The target is an acyl carrier protein from Streptomyces, possibly one domain of it: MYEKVKSLLTDVFKVPEDQITPESTLEMLGLDSLAAVEFALALEKDFGVEVSDDEVVELERLDKIVDLVESRVRAA

The starting binder is a nanobody of 116 residues: QVQLQESGGGLVQAGGSLRLSCVASGRISDDDLTVWFRQAPGKERKFVAAIRGDETKYAESVKGRFTISRDNAKNTVHLQMNSLKPEDTAVYYCHSGPYGGGESYWGKGTQVTVSS

The site centres on a target helix where hydrophobic Leu34, Val37, Leu41 and Ala42 lie among charged Glu38, Glu44 and Lys45. The target's Glu50 to Asp54 follow that helix, and its Val12 and Phe13 sit nearby. Residues are numbered sequentially along each chain, without an antibody numbering scheme.

Structures and outcomes here are all computed: a prediction, not an assay, decides each verdict. Each design is made from and compared with the parent, the best design so far.

Does Val35Met, in the binder's CDR1, tend to improve or spoil binding? In the prediction, it seems to do neither. Valine rests against the target's Leu34, and the longer methionine keeps that contact while reaching Val37. The chemistry is compatible, but the extra reach brings no clear gain, so the starting design remains the parent.

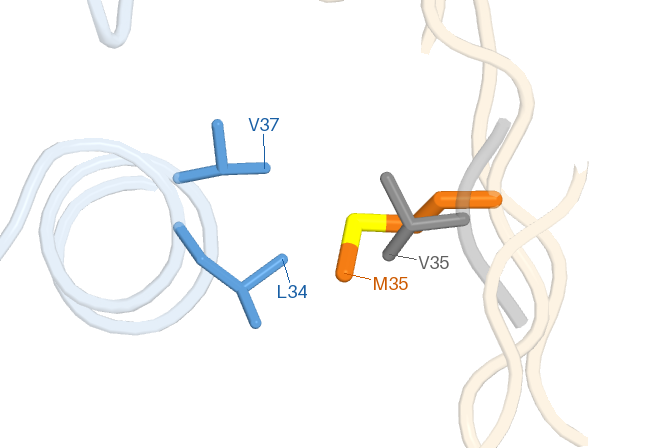
Val35Met beside the target's Leu34 and Val37, with the old side chain in gray, the new one in orange and target residues in blue. Here and below, any dashes link polar atoms that lie close in one sampled model; the text goes by what most predictions agree on, which may be fewer bonds.

Is Leu33Ile, also in CDR1, likely to make the binder stickier? No, predicted binding is about unchanged. Leucine touches the target's Glu38 and Leu41, whereas isoleucine, which branches closer to the backbone, keeps only Glu38. Elsewhere, binder Glu55 settles against target Lys45 and binder Lys57 against target Ala40, which may offset the loss.

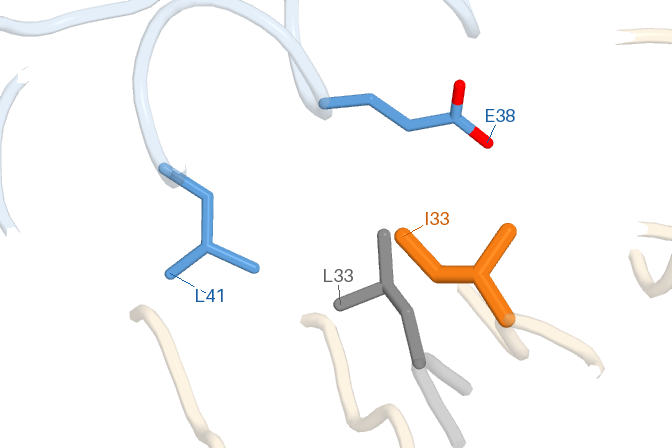
Leu33Ile with the target's Glu38 and Leu41.

Is Asp30Ser in CDR1, together with Glu55Leu and Lys57Arg in CDR2, harmful or helpful? Neither, the prediction suggests. Position 30 has no lasting contact either way, and position 55 merely goes from grazing the target's Lys45 to grazing Glu44. Binder Lys57 lies against the target's Leu41 and Ser52, forms a salt bridge with Glu44 and hydrogen bonds to the Val51 backbone. Arginine keeps Leu41 and Glu44 but trades the others for packing and a salt bridge with Glu50.

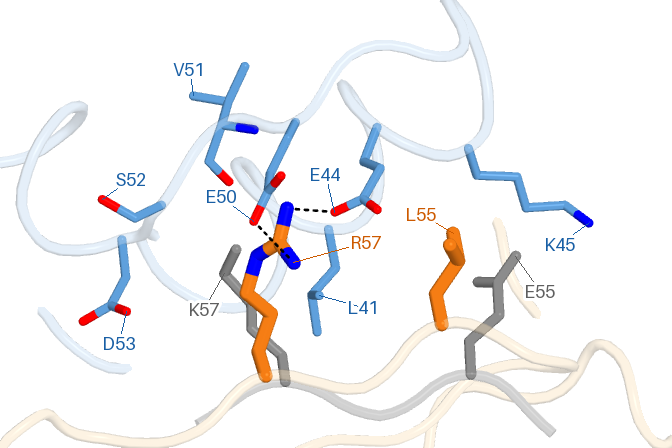
Lys57Arg and Glu55Leu among the target's Leu41, Glu44, Lys45, Glu50, Val51 and Ser52.

Is binding enhanced by Leu33Met in CDR1? No, computed binding is essentially unaltered. The flexible methionine spreads along the target helix, adding Leu34 and Val37 to Glu38 and Leu41, while binder Lys57 loses touch with target Ser52. Touching more residues does not by itself make a better design.

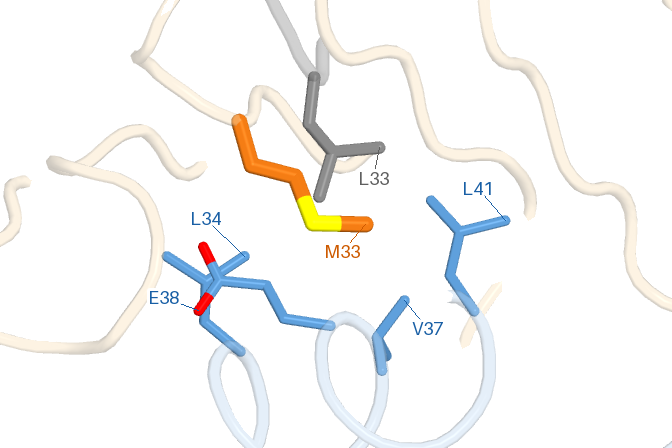
Leu33Met with the target's Leu34, Val37, Glu38 and Leu41.

Suppose Val35Met goes in with Tyr99Met and Gly100Leu, both in CDR3. Is binding predicted to drop? No, it is predicted to stay about level. In the parent, Val35 meets target Leu34, Tyr99 meets target Ala42 and Gly100 brushes target Val12. The new residues cannot be placed reliably, so contacts cannot explain this result.

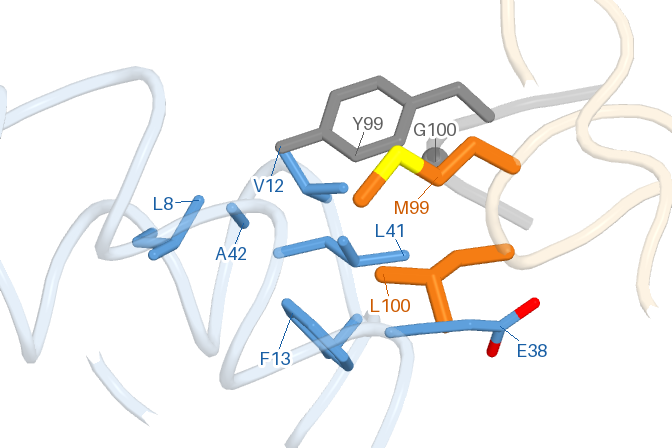
Tyr99Met and Gly100Leu with the target's Val12, Phe13, Glu38, Leu41 and Ala42.

If Gly101Tyr goes into CDR3, is the complex more or less stable? About equally stable, as modelled. Glycine only skims the target's Val12. Tyrosine makes a backbone-to-backbone hydrogen bond with that residue and leans on the neighbouring Phe13 and Lys14, while binder Lys57 lets go of target Ser52. The added contacts yield no clear benefit, and the mutation is not kept.

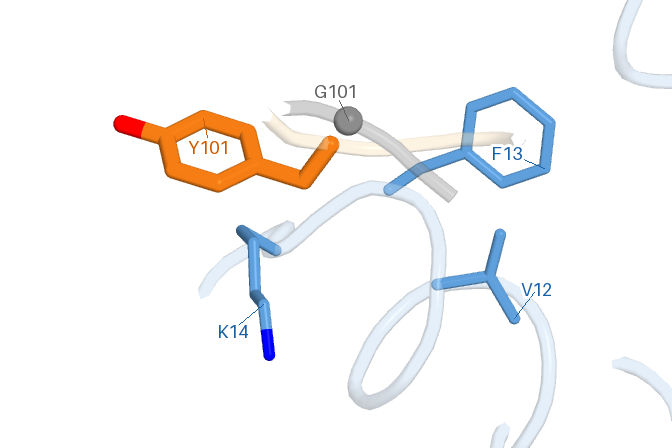
Gly101Tyr beside the target's Val12, Phe13 and Lys14.

Do Leu33Ile and Val35Tyr in CDR1, with Gly100Lys in CDR3, tend to improve or spoil binding? They are predicted to spoil it. The parent's Leu33 and Val35 cover the target's Leu34, Glu38 and Leu41, with Gly100 just reaching target Val12, but where their replacements sit is uncertain. Since Leu33Ile alone is tolerated, the bulky tyrosine or the charged lysine may be responsible, though the combination itself could be too.

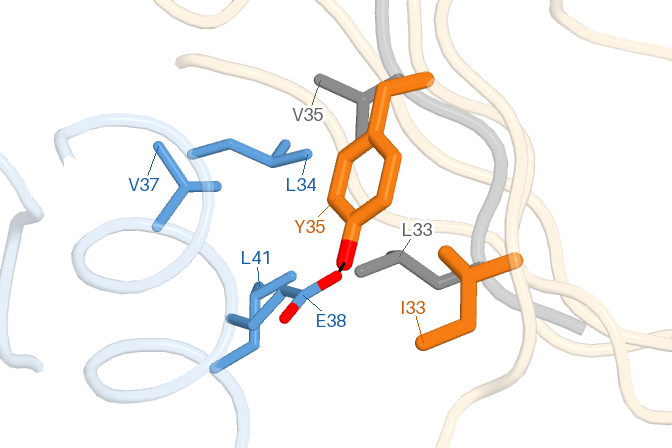
Val35Tyr and Leu33Ile with the target's Leu34, Val37, Glu38 and Leu41.

Is His95Trp, at the base of CDR3, likely to make the binder stickier? No, it is expected to be less sticky. Histidine sits against the target's Leu34, as do binder Val35 and Phe37. Tryptophan has no dependable placement, so it is only an inference that its double ring is too large for this shared space.

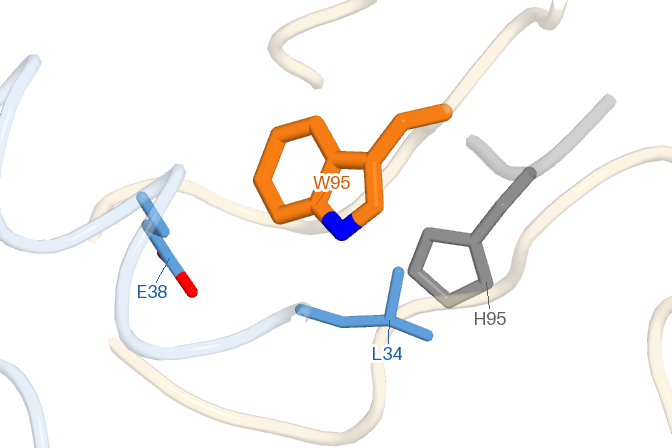
His95Trp with the target's Leu34 and Glu38.

Is Gly100Ala in CDR3 harmful or helpful? Apparently neither, by the computed result. Glycine has a glancing contact with target Val12, and alanine, one methyl group larger, meets target Phe13. Binder Lys57 again loses target Ser52. The starting design is still the parent.

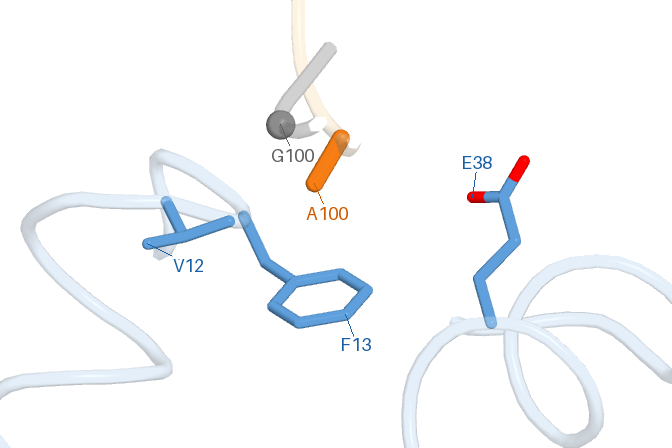
Gly100Ala with the target's Val12, Phe13 and Glu38.

Is binding enhanced by the CDR2 mutations Arg52Met, Glu55Phe and Ala59Asn? Yes, predicted binding is enhanced. Binder Arg52 and Glu55 hardly reach the target's Lys45. Now methionine lies along Lys45 and phenylalanine covers the target's Leu41 and Glu44. Asparagine grazes target Asp54, where alanine has no steady partner, and binder Lys57 loses target Ser52.

Hydrophobic side chains plausibly suit the leucine and the carbon stems of the charged target residues, and removing arginine may ease repulsion from Lys45. No single mutation can take the credit, and all three pass into the new parent.

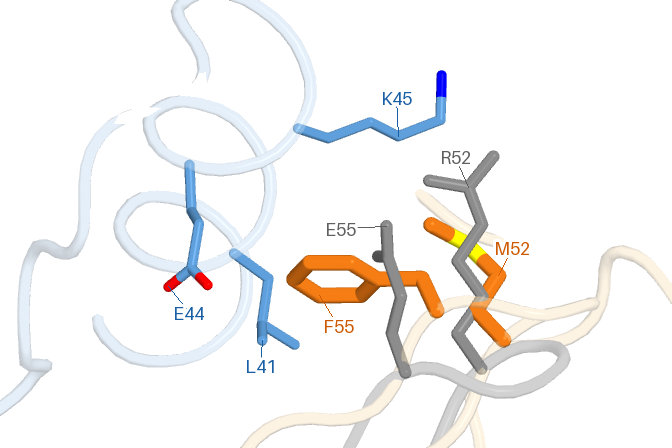
Glu55Phe and Arg52Met with the target's Leu41, Glu44 and Lys45.

Assume His95Tyr is introduced into this parent's CDR3. Is binding predicted to drop? No, it is predicted to hold steady. Tyrosine contacts target Leu34 as histidine does, and the binder's framework Lys46 gains a salt bridge with target Asp54. A single ring seems acceptable here, though the comparison with tryptophan spans different parents. Histidine stays.

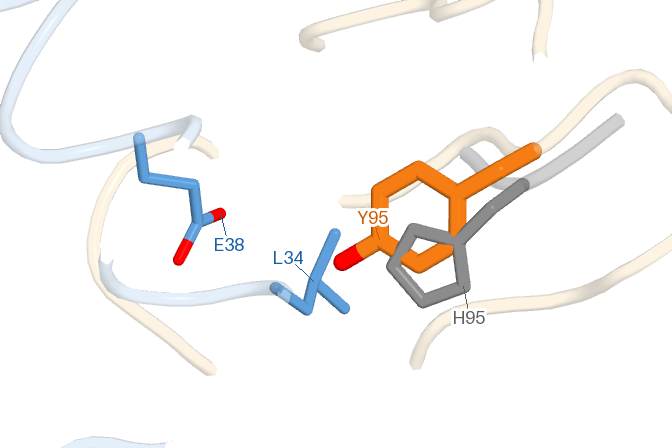
His95Tyr with the target's Leu34 and Glu38.

With Asn59Tyr in CDR2, would the complex be more or less stable? Its modelled stability is about the same. Despite its size, tyrosine only brushes target Asp54, as asparagine does. Binder Lys57 gains packing against target Glu44, while the binder's framework Phe47 loses target Asp53, perhaps an even exchange.

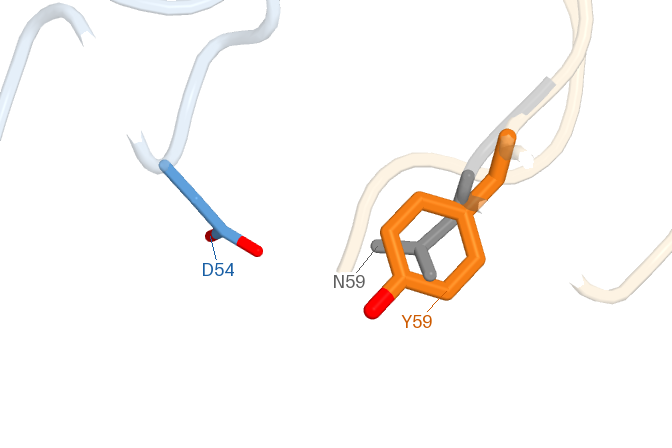
Asn59Tyr beside the target's Asp54.

Does Phe55Leu in CDR2, combined with His95Tyr and Tyr99Val in CDR3, improve or spoil binding? The prediction points to neither. Position 55 keeps target Glu44 and swaps Leu41 for Lys45, and position 95 stays on target Leu34. At position 99, valine retains the target's Val12, gives up Ala42 and picks up Phe13 and Glu38. Each replacement still offers a nonpolar surface, which may be why so little changes.

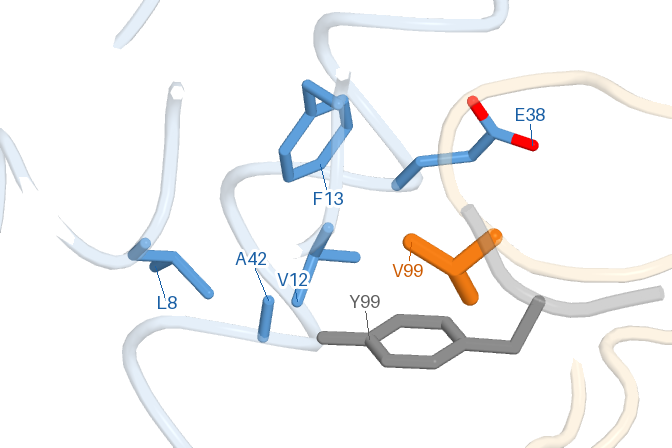
Tyr99Val among the target's Leu8, Val12, Phe13, Glu38 and Ala42.

Is Leu33Ile in CDR1 likely to make the binder stickier now that CDR2 has changed? No, binding is again expected to be much the same. Isoleucine keeps target Glu38 and loses Leu41, suggesting that this particular contact with Leu41 is dispensable. The parent retains leucine.

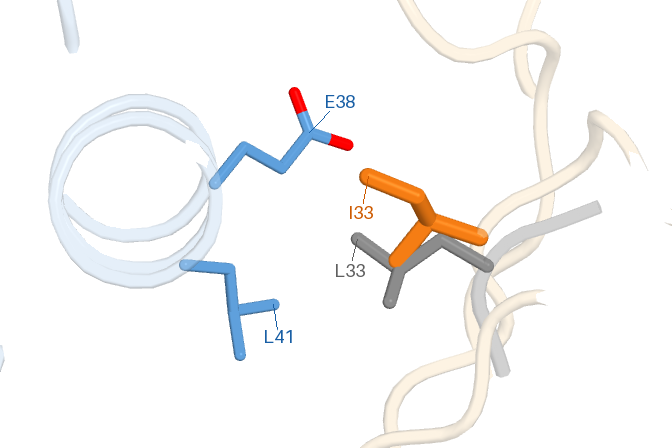
Leu33Ile beside the target's Glu38 and Leu41.

Is Lys57Phe in CDR2 harmful or helpful? Helpful, and by a large predicted margin. Lysine touches the target's Leu41, forms a salt bridge with Glu44 and hydrogen bonds to the Val51 backbone. Phenylalanine gives up both polar bonds and nestles among the target's Ala40, Leu41, Glu44, Val51 and Ser52. Elsewhere, binder Lys46 gains a salt bridge with target Asp54, and binder Asn59 a hydrogen bond to target Asp53.

The space between helix and loop seems to act as a hydrophobic pocket. Lysine and arginine must shed water to pair up there, a cost that may cancel much of their bonding, whereas burying a nonpolar ring is generally favorable. This design becomes the parent.

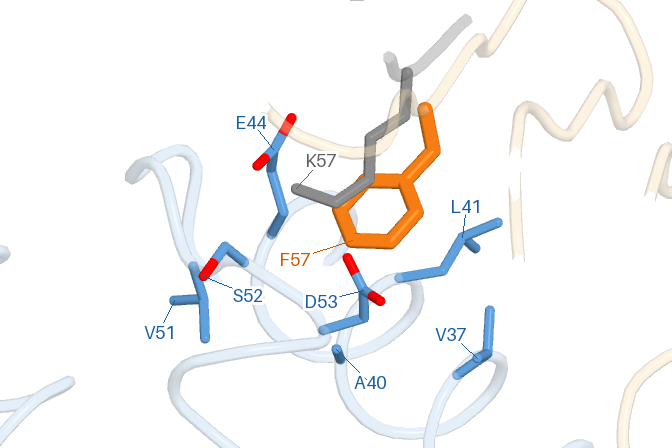
Lys57Phe among the target's Ala40, Leu41, Glu44, Val51 and Ser52.

Is binding enhanced by Phe55Leu and Phe57Val in CDR2, plus Gly100Arg in CDR3? No, predicted binding is greatly diminished. The parent's two rings cover the target's Leu41, Glu44, Lys45 and the adjoining pocket, while Gly100 lightly touches the target's Val12, Phe13 and Glu38. None of the replacements can be positioned with confidence. Valine may underfill the pocket, or arginine may crowd CDR3, but the three effects cannot be separated. The parent stands.

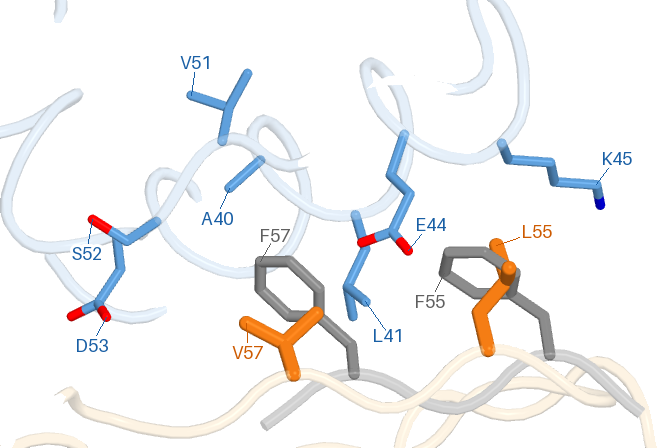
Phe57Val and Phe55Leu with the target's Ala40, Leu41, Glu44, Lys45, Val51 and Ser52.

Suppose Val35Met enters CDR1 of the current parent. Is binding predicted to drop? No, it is predicted to rise sharply, and the mutation is kept. In this parent, valine scarcely reaches target Leu34. Methionine sits properly against it, and binder Gly100 gains a backbone hydrogen bond to target Glu38.

The same mutation makes little difference in the starting design, where valine already reaches Leu34. The CDR2 changes may have shifted the binder enough to leave a gap for a longer side chain to fill.

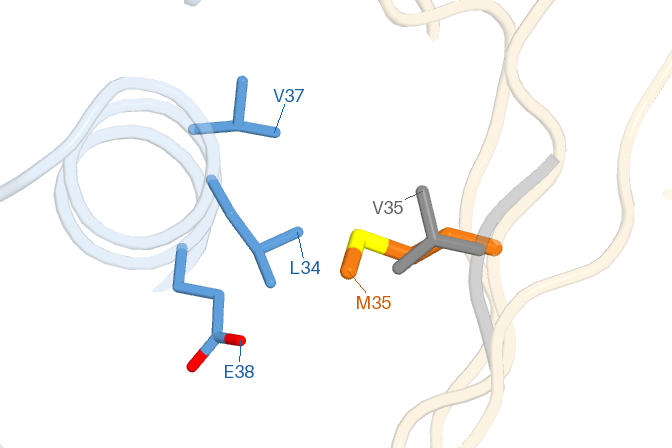
Val35Met with the target's Leu34, Val37 and Glu38.

The best design overall carries Val35Met, Arg52Met, Glu55Phe, Lys57Phe and Ala59Asn. Its interface is confidently modelled, and it is predicted to bind far better than the start.

Its sequence is: QVQLQESGGGLVQAGGSLRLSCVASGRISDDDLTMWFRQAPGKERKFVAAIMGDFTFYNESVKGRFTISRDNAKNTVHLQMNSLKPEDTAVYYCHSGPYGGGESYWGKGTQVTVSS

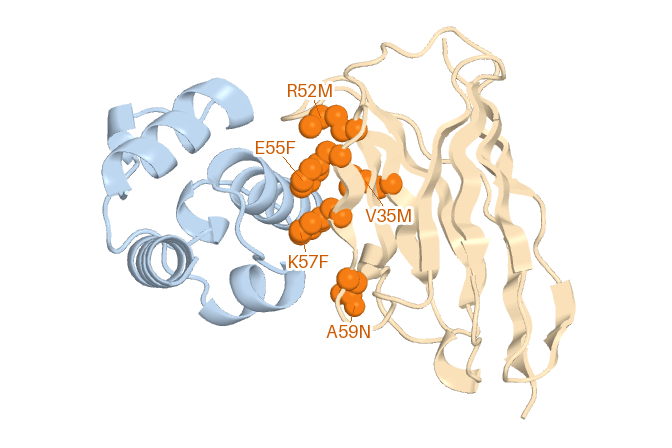
The whole final complex, with the target in pale blue, the binder in pale orange and side chains that differ from the start as orange spheres.

Against this target, the predictions favor hydrophobic cover along the helix from Leu34 to Lys45. The clearest preferences in the binder are phenylalanine at 57, between that helix and the target's Val51 and Ser52, and, with the new CDR2 in place, methionine at 35 on target Leu34. Binder Met52 and Phe55 extend the cover to target Lys45, although their benefit is seen only as a group with Asn59.

The binder's Leu33, Phe37, Phe47, His95 and Tyr99 complete the packing with aliphatic and aromatic side chains. Polar contacts surround it: binder Asn59 bonds to target Asp53 and Asp54, binder Lys46 and Lys63 pair with target Asp54 and Glu50 respectively, and binder Gly100 bonds through its backbone to target Glu38. Binder Glu60 remains near the like-charged target Glu50, a possible repulsion that is untested.

The predictions argue against tryptophan at 95, against shrinking both CDR2 phenylalanines while adding arginine at 100, and against combining Leu33Ile, Val35Tyr and Gly100Lys. Extra contacts from binder positions 33, 100 or 101 bring little on their own. What they favor is a nonpolar side chain that fits the space available, judged in the context of the rest of the binder.